The surface covered by this antibody is a mixed one: a strand carrying both positive and negative charge, an acidic loop beside it, and greasy helix residues at the edges. The target is a VOC domain-containing protein from Sphingomonadales. Everything below, structures and outcomes alike, was predicted by computation; nothing was measured in an assay.

Target sequence: MQVKGISWVGVGTDAFQPTLDFFTTVLGLETKIVDPRGVAMLTVGDGQILELFGPGTGGRALTSPPVIAFEVDDVCAAHAELIAKGVEVIGDIGTWNGFEWLYFRGPDDHIYAVKKTPPPGWEETA

Starting antibody, VH and VL: VH: QVQLKQSGPGLVQPSQSLSITCTVSGFSLTSHRVHWVRQSPGKGLEWLGVIYLDGLTNYNTPFTSRLSINKDNSKSQVFFKMNSLQSNDTAIYYCARRETGLGTGFAYWGQGTLVTVSA VL: DILLTQSPVILSVSPGERVSFSCRASQSLSKNLHWYQQRTNGSPRLLIKYASTLESGIPSRFSGSGSGTDFTLSINSVESEDIADYYCQQNHNGKYTFGAGTKLELK

Here is the predicted structure of the unmutated complex.
């Protein structure tokens, strides 16, 4: 695989709304998606994403401590390469609205991810 | 020094639950994962599951519906529970620590707990 | 699942002899294979990790070799304390399987 950069950070928190408010009002981050069930996606810099996961959401347990994702062109190929190199992956490849991702454990047992971000405009179909 | 110490042997009646406590010393459950492995005459050594440093778990497929692994980091204890035991679940049950890194093995094992499921 | 086939089932040797234990995997593991000793009434004891790396505290008469699908554990001069069962184990992609074991006994 070829890593193109860090494109995403996942942050799990029990204090969802106060943390979202802090990111938007104190740090001035722009929300792209807010799901009232406790998920928010915020843009940072040149289109990188900070994703916030509250209680009861699928990402909450995986992203505490926060998780960085490495951008790749082909998550399926990255999946096969990680397995061939003895890396422990977590679950299956996730998909949503053109996004693809895969969590894995590093040698320190901490969680990391590889991700493919869809072309700009993805938020219009969310 | 690293030690894993298991609660003692058990006699379990069919359909009942098995509970084993693994008490660890010489390391923190916030820095190392703990695995469970059993050994039976019929199936030999068989991996059951793992609890990671972050509290997430992964179970071997045949056991996903009846196995639960939990822990208390402050007490240095890992709790193994398996429901609906049958006679072929008679085995010695071990907790073990896998070392950090890629492609590592189980360097530290508990003493084992003999579990007999009466027929 | 990745199957590990150990051979032979039983090795009968005299003290001082060289022995080798075979483990064959149903698919490539690279070097993600480990060897354990288990004495009667004992817990498994890690001997060799990552196909060939000797675990701390293990006597130098033990060695491991191989990669891919074919792996070997060797004892270059068997001692009476080596009488035990020997198992290989793989953990490719967080899946853990063990071989059925090879029993080492004295003639």
């Amino acid at each position: 695989m070829q890593v193109k950069g860090i494109s995403w950070v996942g942050v799990g928190t029990d204090a969802f709304q106060p943390t979202l408010d802090f990111f938007t009002t104190v740090l001035g981050l722009e929300t792209k998606i807010v799901d009232p069930r406790g998920v928010a996606m915020l843009t940072v810099g040149d289109g990188q994403i900070l994703e916030l996961f509250g209680p009861g959401t699928g990402g909450r347990a995986l992203t505490s401590p926060p998780v960085i994702a490495f951008e790749v062109d082909d998550v399926c190929a990255a999946h096969a390469e990680l397995i061939a190199k003895g890396v422990e992956v977590i679950g299956d490849i996730g998909t949503w609205n053109g996004f693809e991702w895969l969590y894995f454990r590093g040698p320190d047992d901490h969680i990391y991810a590889v991700k493919k971000t869809p072309p700009p405009g993805w938020e219009e179909t969310a | 020094q690293v030690q894993l110490k298991q609660s003692g042997p058990g006699l379990v009646q069919p359909s009942q639950s098995l509970s084993i406590t693994c008490t660890v010393s010489g390391f923190s459950l916030t820095s190392h994962r703990v695995h469970w492995v059993r050994q039976s005459p019929g199936k030999g050594l068989e991996w059951l599951g793992v609890i990671y440093l972050d509290g997430l778990t992964n179970y071997n497929t045949p056991f996903t519906s009846r196995l639960s692994i939990n822990k208390d980091n402050s007490k240095s204890q890992v709790f193994f529970k398996m429901n609906s035991l049958q006679s072929n679940d008679t085995a010695i049950y071990y907790c073990a620590r896998r070392e950090t890194g890629l492609g590592t093995g189980f360097a530290y094992w508990g003493q084992g707990t003999l579990v007999t499921v009466s027929a | 699942d990745i199957l590990l086939t150990q051979s032979p089932v039983i090795l009968s040797v005299s003290p001082g002899e060289r022995v080798s234990f075979s483990c064959r995997a149903s698919q490539s593991l690279s070097k993600n294979l480990h060897w354990y000793q288990q004495r009667t009434n004992g817990s498994p004891r890690l001997l060799i990790k990552y196909a060939s790396t000797l675990e701390s505290g293990i006597p130098s008469r033990f060695s491991g070799s191989g990669s891919g699908t074919d792996f070997t554990l060797s004892i270059n001069s068997v001692e009476s304390e080596d009488i035990a069962d020997y198992y290989c184990q793989q953990n490719h992609n967080g899946k853990y399987t063990f071989g059925a074991g090879t029993k080492l006994e004295l003639k």

Residues were numbered sequentially along each chain. On the target, Arg105 and Asp109 lay on strands, Glu88 and Pro107 in loops, and Ala61, Leu62, Ile83 and Ala84 in helices. In the starting model, VH Arg33 formed salt bridges with target Glu88 and Asp109, while VH Asp54 paired with target Arg105. VH Tyr52 hydrogen-bonded to Glu88 and packed against Arg105. VL His92 and Asn93 reached the Ile83 end of the site. This was the first baseline.

### Variant 1: VH 103 and 105

The swaps, both in CDR-H3, were asparagine in place of Gly103 and proline in place of Gly105. Applied to this binder, the pair was predicted to be beneficial for binding the target, and it became the baseline. Neither glycine had touched the target steadily. Asn103 gained a side-chain hydrogen bond to the backbone of target Gly86, while Pro105 still made no steady contact. VL Asn93 also gained a bond to the backbone of Ile83, but VH Arg98 lost its salt bridge with Glu88. The new polar side chain probably helped; proline's share is unknown.

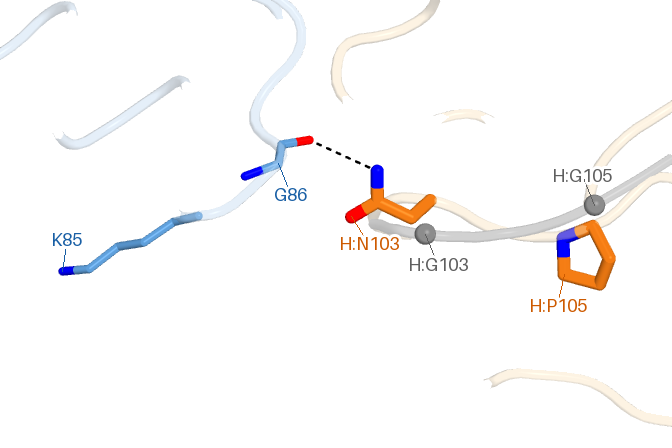
Close-up of asparagine at VH 103 and proline at VH 105 (new side chains orange, old ones gray), with target Lys85 and Gly86 in blue. In every panel, a dashed line is a polar contact in that particular model; the discussion ignores those that don't recur across predictions.

### Variant 2: VH 52 and 54, VL 94

The swaps were histidine in place of VH Tyr52, glycine in place of VH Asp54 (both CDR-H2), and lysine in place of VL Gly94 (CDR-L3). Probably, they left the binder binding the target far less tightly, so the baseline stayed. Tyr52 had bonded to Glu88 and Asp54 had paired with Arg105; the model could not place the variant confidently. Glycine has no charge to offer Arg105, a likely part of the loss.

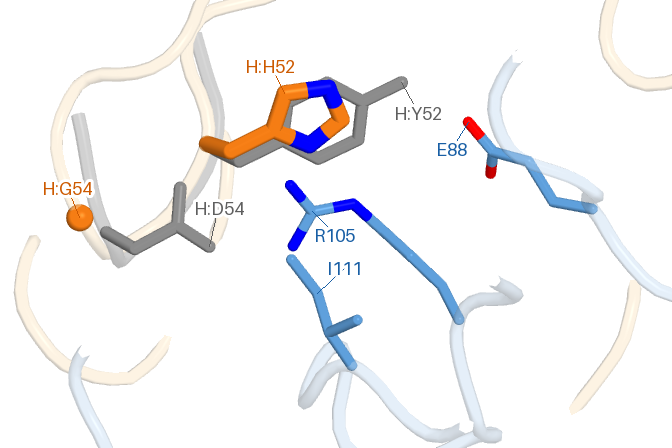
Close-up of histidine at VH 52 and glycine at VH 54, laid onto the earlier design's pose, with target Glu88, Arg105 and Ile111.

### Variant 3: VH 33, 52 and 53

The swaps were glutamine in place of Arg33 (CDR-H1), and proline in place of Tyr52 and methionine in place of Leu53 (CDR-H2). Per the model, binding moved sharply downward relative to the baseline, which was kept. Arg33 had bridged two target acids, Glu88 and Asp109, and neutral glutamine cannot replace that charge. That may explain much of the drop, though Tyr52's contacts were at stake too. No reliable placement emerged.

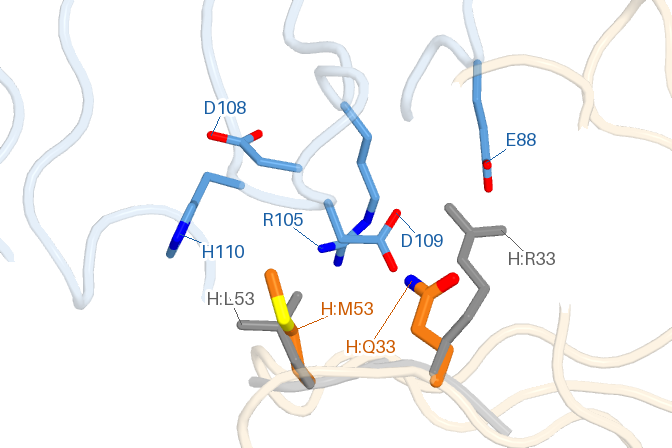
Close-up of glutamine at VH 33 and methionine at VH 53, laid onto the earlier design's pose, with target Glu88, Arg105, Asp108, Asp109 and His110.

### Variant 4: VH 33 and 101, VL 94

The swaps were leucine in place of VH Arg33, leucine in place of VH Gly101 (CDR-H3), and valine in place of VL Gly94. One would expect this variant, compared with the baseline, to bind the target much more weakly; the baseline stood. Leucine carries no charge for Glu88 and Asp109. Gly101 had shared a backbone-to-backbone hydrogen bond with target Pro107, and a bulky side chain there may have disturbed it. With the pose uncertain, the causes could not be separated.

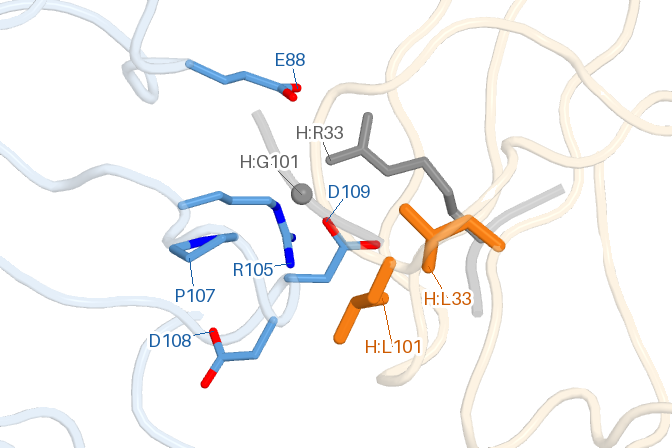
Close-up of leucine at VH 33 and VH 101, laid onto the earlier design's pose, with target Glu88, Arg105, Pro107, Asp108 and Asp109.

### Variant 5: VH 54 and VL 93

The swaps were glutamine in place of VH Asp54 and threonine in place of VL Asn93 (CDR-L3). Together they were predicted to be strongly detrimental to binding the target, and the baseline was unchanged. Glutamine is polar but uncharged, so the salt bridge with Arg105 could not persist. Asn93 had bonded through its side chain to the backbones of Ile83 and Val87, and threonine is shorter. Either change could have contributed; the new contacts could not be modelled with confidence.

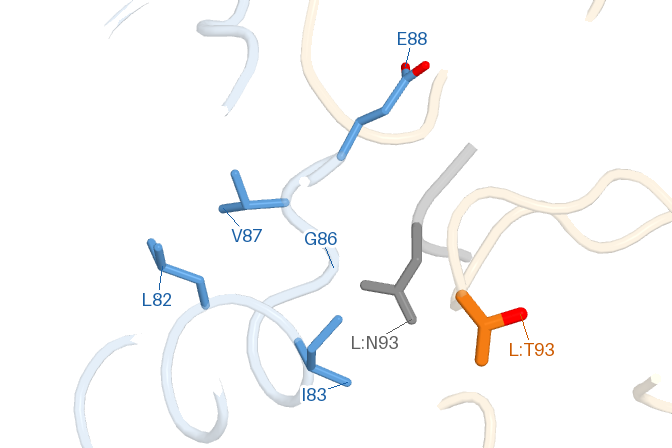
Close-up of threonine at VL 93, laid onto the earlier design's pose, with target Leu82, Ile83, Gly86, Val87 and Glu88.

### Variant 6: VH 54 and 103

The swaps were isoleucine in place of Asp54 and serine in place of Asn103. Probably, they left the binder binding the target far less tightly, and the baseline carried on. Isoleucine put a greasy side chain where an acid had faced Arg105, the likelier source of trouble. Serine is polar but shorter than asparagine, and whether it could still reach Gly86 was unclear from an unsettled model.

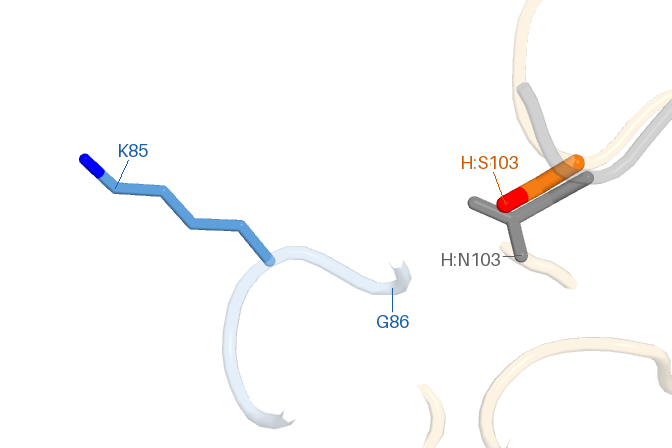
Close-up of serine at VH 103, laid onto the earlier design's pose, with target Lys85 and Gly86.

### Variant 7: VH 103 and VL 94

The swaps were phenylalanine in place of VH Asn103 and serine in place of VL Gly94. Per the model, binding moved far downward relative to the baseline, which remained. Asn103 had bonded to the backbone of Gly86; phenylalanine's side chain cannot, and its bulk may also have fitted poorly. VL Gly94 had made only slight contact with Glu88, so serine's effect is hard to judge without a trustworthy pose.

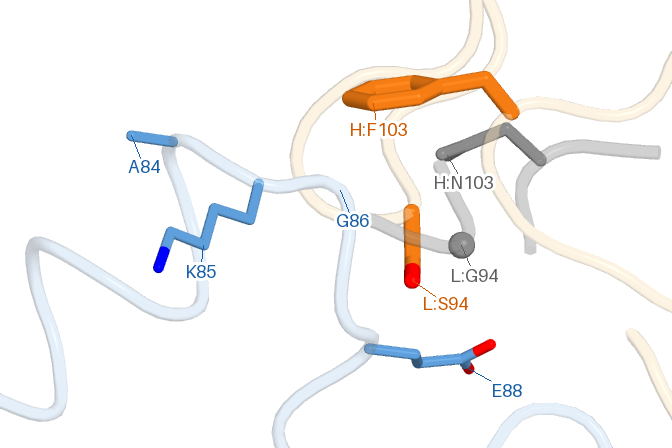
Close-up of phenylalanine at VH 103 and serine at VL 94, with target Ala84, Lys85, Gly86 and Glu88.

### Variant 8: VH 52 and 56

The swaps, both in CDR-H2, were arginine in place of Tyr52 and glutamate in place of Leu56. One would expect this variant to bind the target much more weakly than the baseline, which was retained. Arginine might suit Glu88 but brought a second positive charge close to Arg105. Leu56 had lightly touched Ala61, Leu62, Arg105 and Ile111, a largely greasy setting for a charged glutamate. Both are plausible faults, and the model settled on no clear arrangement.

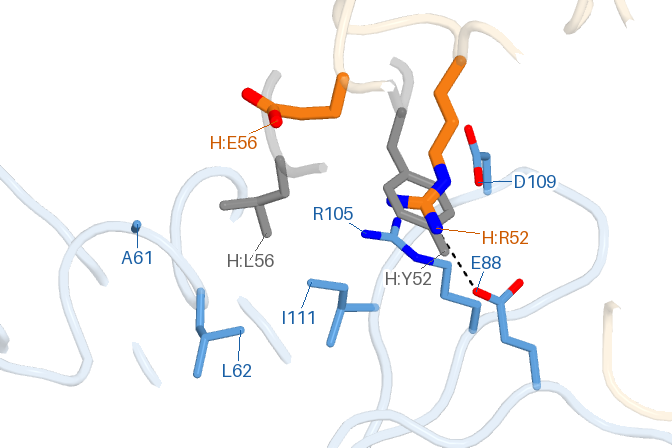
Close-up of arginine at VH 52 and glutamate at VH 56, with target Ala61, Leu62, Glu88, Arg105, Asp109 and Ile111.

### Variant 9: VH 53 and 103

The swaps were lysine in place of Leu53 and alanine in place of Asn103. Applied to this binder, they were predicted to be neutral for binding the target, and the baseline was not replaced. Lys53 kept the packing on Asp109 and added a side-chain hydrogen bond to the backbone of Asp108. Ala103 lost the bond to Gly86, and VH Leu102 shifted its packing from Pro107 to Gly86 and Val87. Gains and losses may have cancelled.

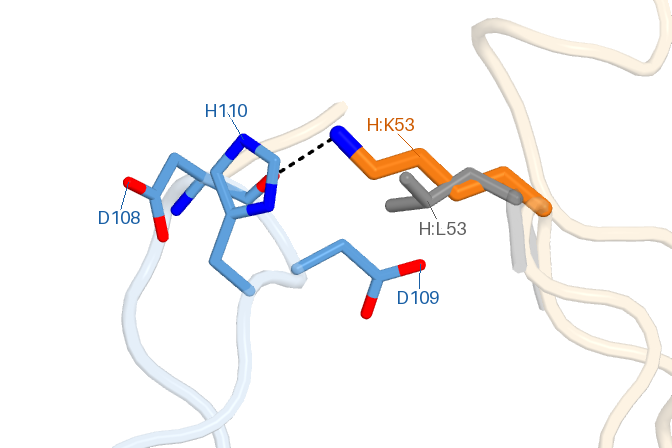
Close-up of lysine at VH 53, with target Asp108, Asp109 and His110.

### Variant 10: VH 33 and 105

The swaps were glutamine in place of Arg33 and glycine in place of Pro105. Probably, they left the binder binding the target far less tightly, so the baseline held. Pro105 had made no steady contact, whereas Arg33 had held Glu88 and Asp109. Loss of that positive charge is the likelier cause, though glycine may have loosened the loop. The variant had no dependable pose.

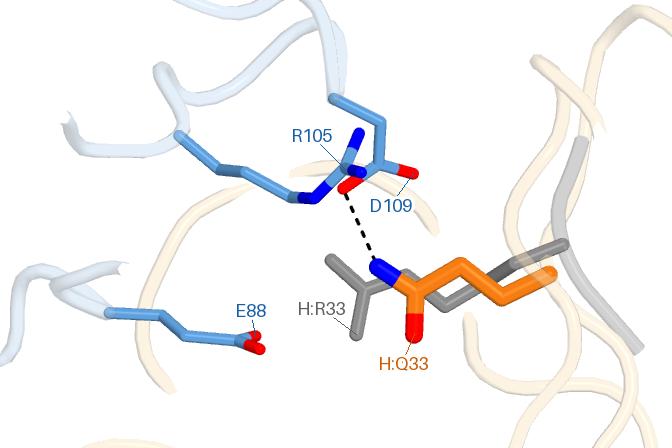
Close-up of glutamine at VH 33, with target Glu88, Arg105 and Asp109.

### Variant 11: VH 52 and VL 93

The swaps were aspartate in place of VH Tyr52 and leucine in place of VL Asn93. Per the model, binding moved steeply downward relative to the baseline, which stayed in place. Aspartate set a negative charge near Glu88, where repulsion is likely, and leucine's side chain cannot make the hydrogen bonds Asn93 had made to Ile83 and Val87. The model gave no firm contacts for either.

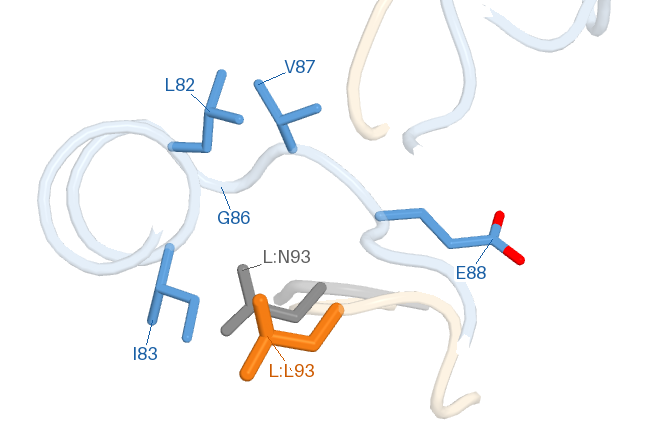
Close-up of leucine at VL 93, with target Leu82, Ile83, Gly86, Val87 and Glu88.

### Variant 12: VH 52, 53 and 56

The swaps were asparagine in place of both Tyr52 and Leu53, and tyrosine in place of Leu56. One would expect this variant to bind the target much more weakly than the baseline, which was kept. Asn52 is polar but much smaller than tyrosine, so packing on Glu88 and Arg105 was probably lost. The other two swaps could have added to the damage, and no confident structure distinguished them.

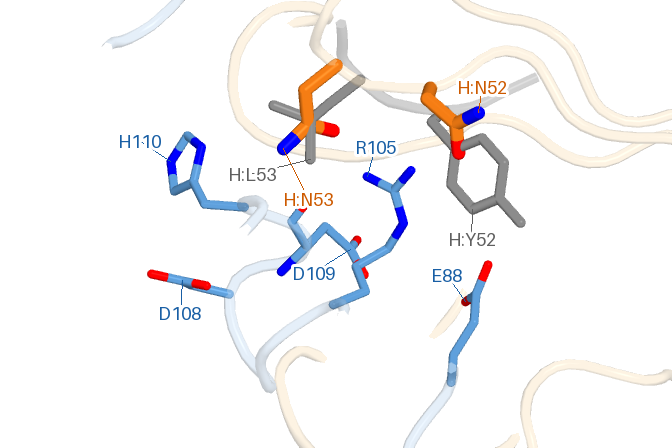
Close-up of asparagine at VH 52 and VH 53, with target Glu88, Arg105, Asp108, Asp109 and His110.

### Variant 13: VH 33, 52 and 56

The swaps were tyrosine in place of Arg33, isoleucine in place of Tyr52, and tryptophan in place of Leu56. Together they were predicted to be severely detrimental to binding the target, leaving the baseline as it was. Tyr33 lacked the charge that had met Glu88 and Asp109, and Ile52 could not hydrogen-bond to Glu88 through its side chain. These losses probably mattered, but the effect of Trp56 could not be read from so uncertain a pose.

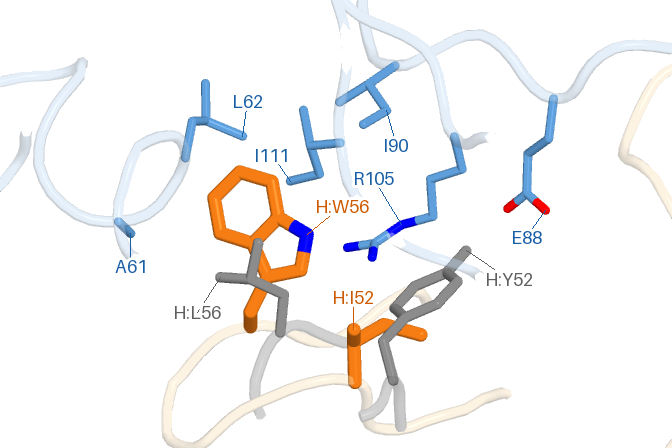
Close-up of isoleucine at VH 52 and tryptophan at VH 56, laid onto the earlier design's pose, with target Ala61, Leu62, Glu88, Ile90, Arg105 and Ile111.

### Variant 14: VH 53 and 101, VL 92

The swaps were arginine in place of VH Leu53, leucine in place of VH Gly101, and glutamine in place of VL His92 (CDR-L3). Probably, they left the binder binding the target far less tightly, and the baseline persisted. Arg53's charge should have suited Asp109, so suspicion falls more on Leu101's bulk or on the loss of His92, which had bonded to the backbone of Ile83 and packed on Gly86. The unresolved pose left this open.

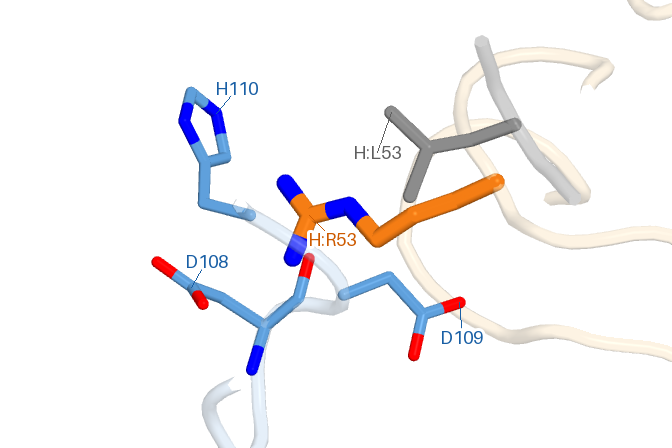
Close-up of arginine at VH 53, with target Asp108, Asp109 and His110.

### Variant 15: VL 30 and 31

The swaps, both in CDR-L1, were asparagine in place of Ser30 and glutamate in place of Lys31. Per the model, binding moved upward relative to the baseline, and this variant replaced it. Ser30 had made no steady contact; Asn30, with its longer polar side chain, hydrogen-bonded to the backbone of target Ala84. Neither Lys31 nor Glu31 held a steady contact, so any contribution from that swap is unexplained.

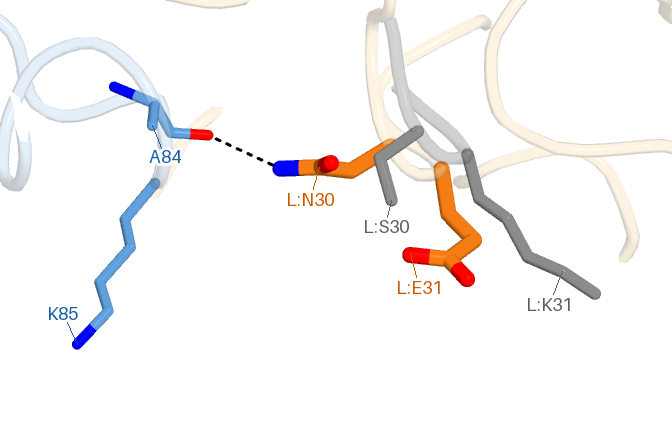
Close-up of asparagine at VL 30 and glutamate at VL 31, with target Ala84 and Lys85.

### Variant 16: VH 53, 100 and 106

The swaps were threonine in place of Leu53, and lysine in place of Thr100 and leucine in place of Phe106 (both CDR-H3). One would expect this variant to bind the target more tightly than the baseline, whose place it took. Leu53 had only packed on Asp109. Thr53 kept that packing and added hydrogen bonds to Asp109 from both its backbone and its side chain, a better match for an acid. Tyr52 now packed on Asp109 too. Lys100 merely grazed Pro107, as Thr100 had, and position 106 stayed out of steady contact, so their shares are unclear.

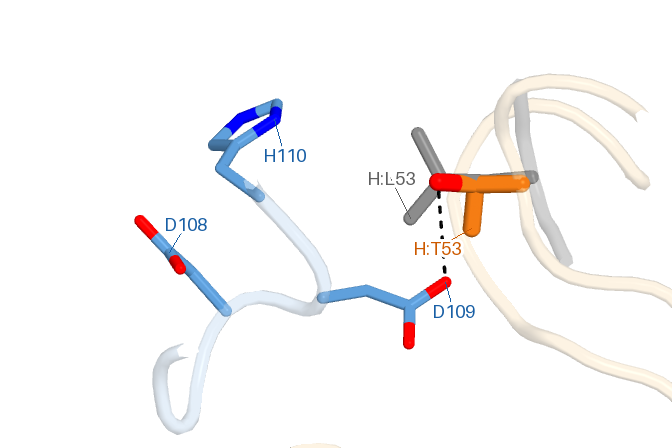
Close-up of threonine at VH 53, with target Asp108, Asp109 and His110.

### The final design

The last baseline was the best design overall, predicted to bind far better than the start. It combined the swaps of variants 1, 15 and 16.

Final antibody, VH and VL: VH: QVQLKQSGPGLVQPSQSLSITCTVSGFSLTSHRVHWVRQSPGKGLEWLGVIYTDGLTNYNTPFTSRLSINKDNSKSQVFFKMNSLQSNDTAIYYCARREKGLNTPLAYWGQGTLVTVSA VL: DILLTQSPVILSVSPGERVSFSCRASQSLNENLHWYQQRTNGSPRLLIKYASTLESGIPSRFSGSGSGTDFTLSINSVESEDIADYYCQQNHNGKYTFGAGTKLELK

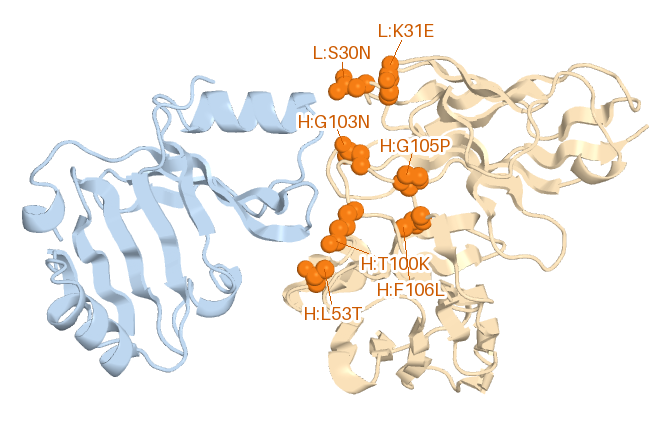
The whole final complex, target pale blue and binder pale orange, with side chains that differ from the start shown as orange spheres.

### What this target wants from a binder

The predictions favor matching charges at the center. VH 33 wants a positive side chain for target Glu88 and Asp109; every variant with glutamine, leucine or tyrosine there fell far back. VH 54 wants an acid for Arg105; glycine, glutamine and isoleucine all accompanied large losses. VH 52 favors tyrosine, which is large, aromatic and able to hydrogen-bond; six different replacements accompanied failures.

VH 53 is more adaptable. Threonine came with a gain and lysine with an even result, so polar side chains that engage Asp108 or Asp109 look promising, although asparagine and arginine sat in failed combinations. Small, greasy leucine seems safest at VH 56, and glycine at VH 101.

At the edges, polar side chains that reach the target's backbone are favored: asparagine at VH 103 and at VL 30 and 93, and histidine at VL 92. VH 103 may be less critical, since alanine there came with no net loss beside Lys53. At VL 94, glycine is the cautious choice. Above all, avoid removing the central charges or crowding the close backbone contacts. Because every variant carried several swaps, these remain preferences, not proven single-residue effects.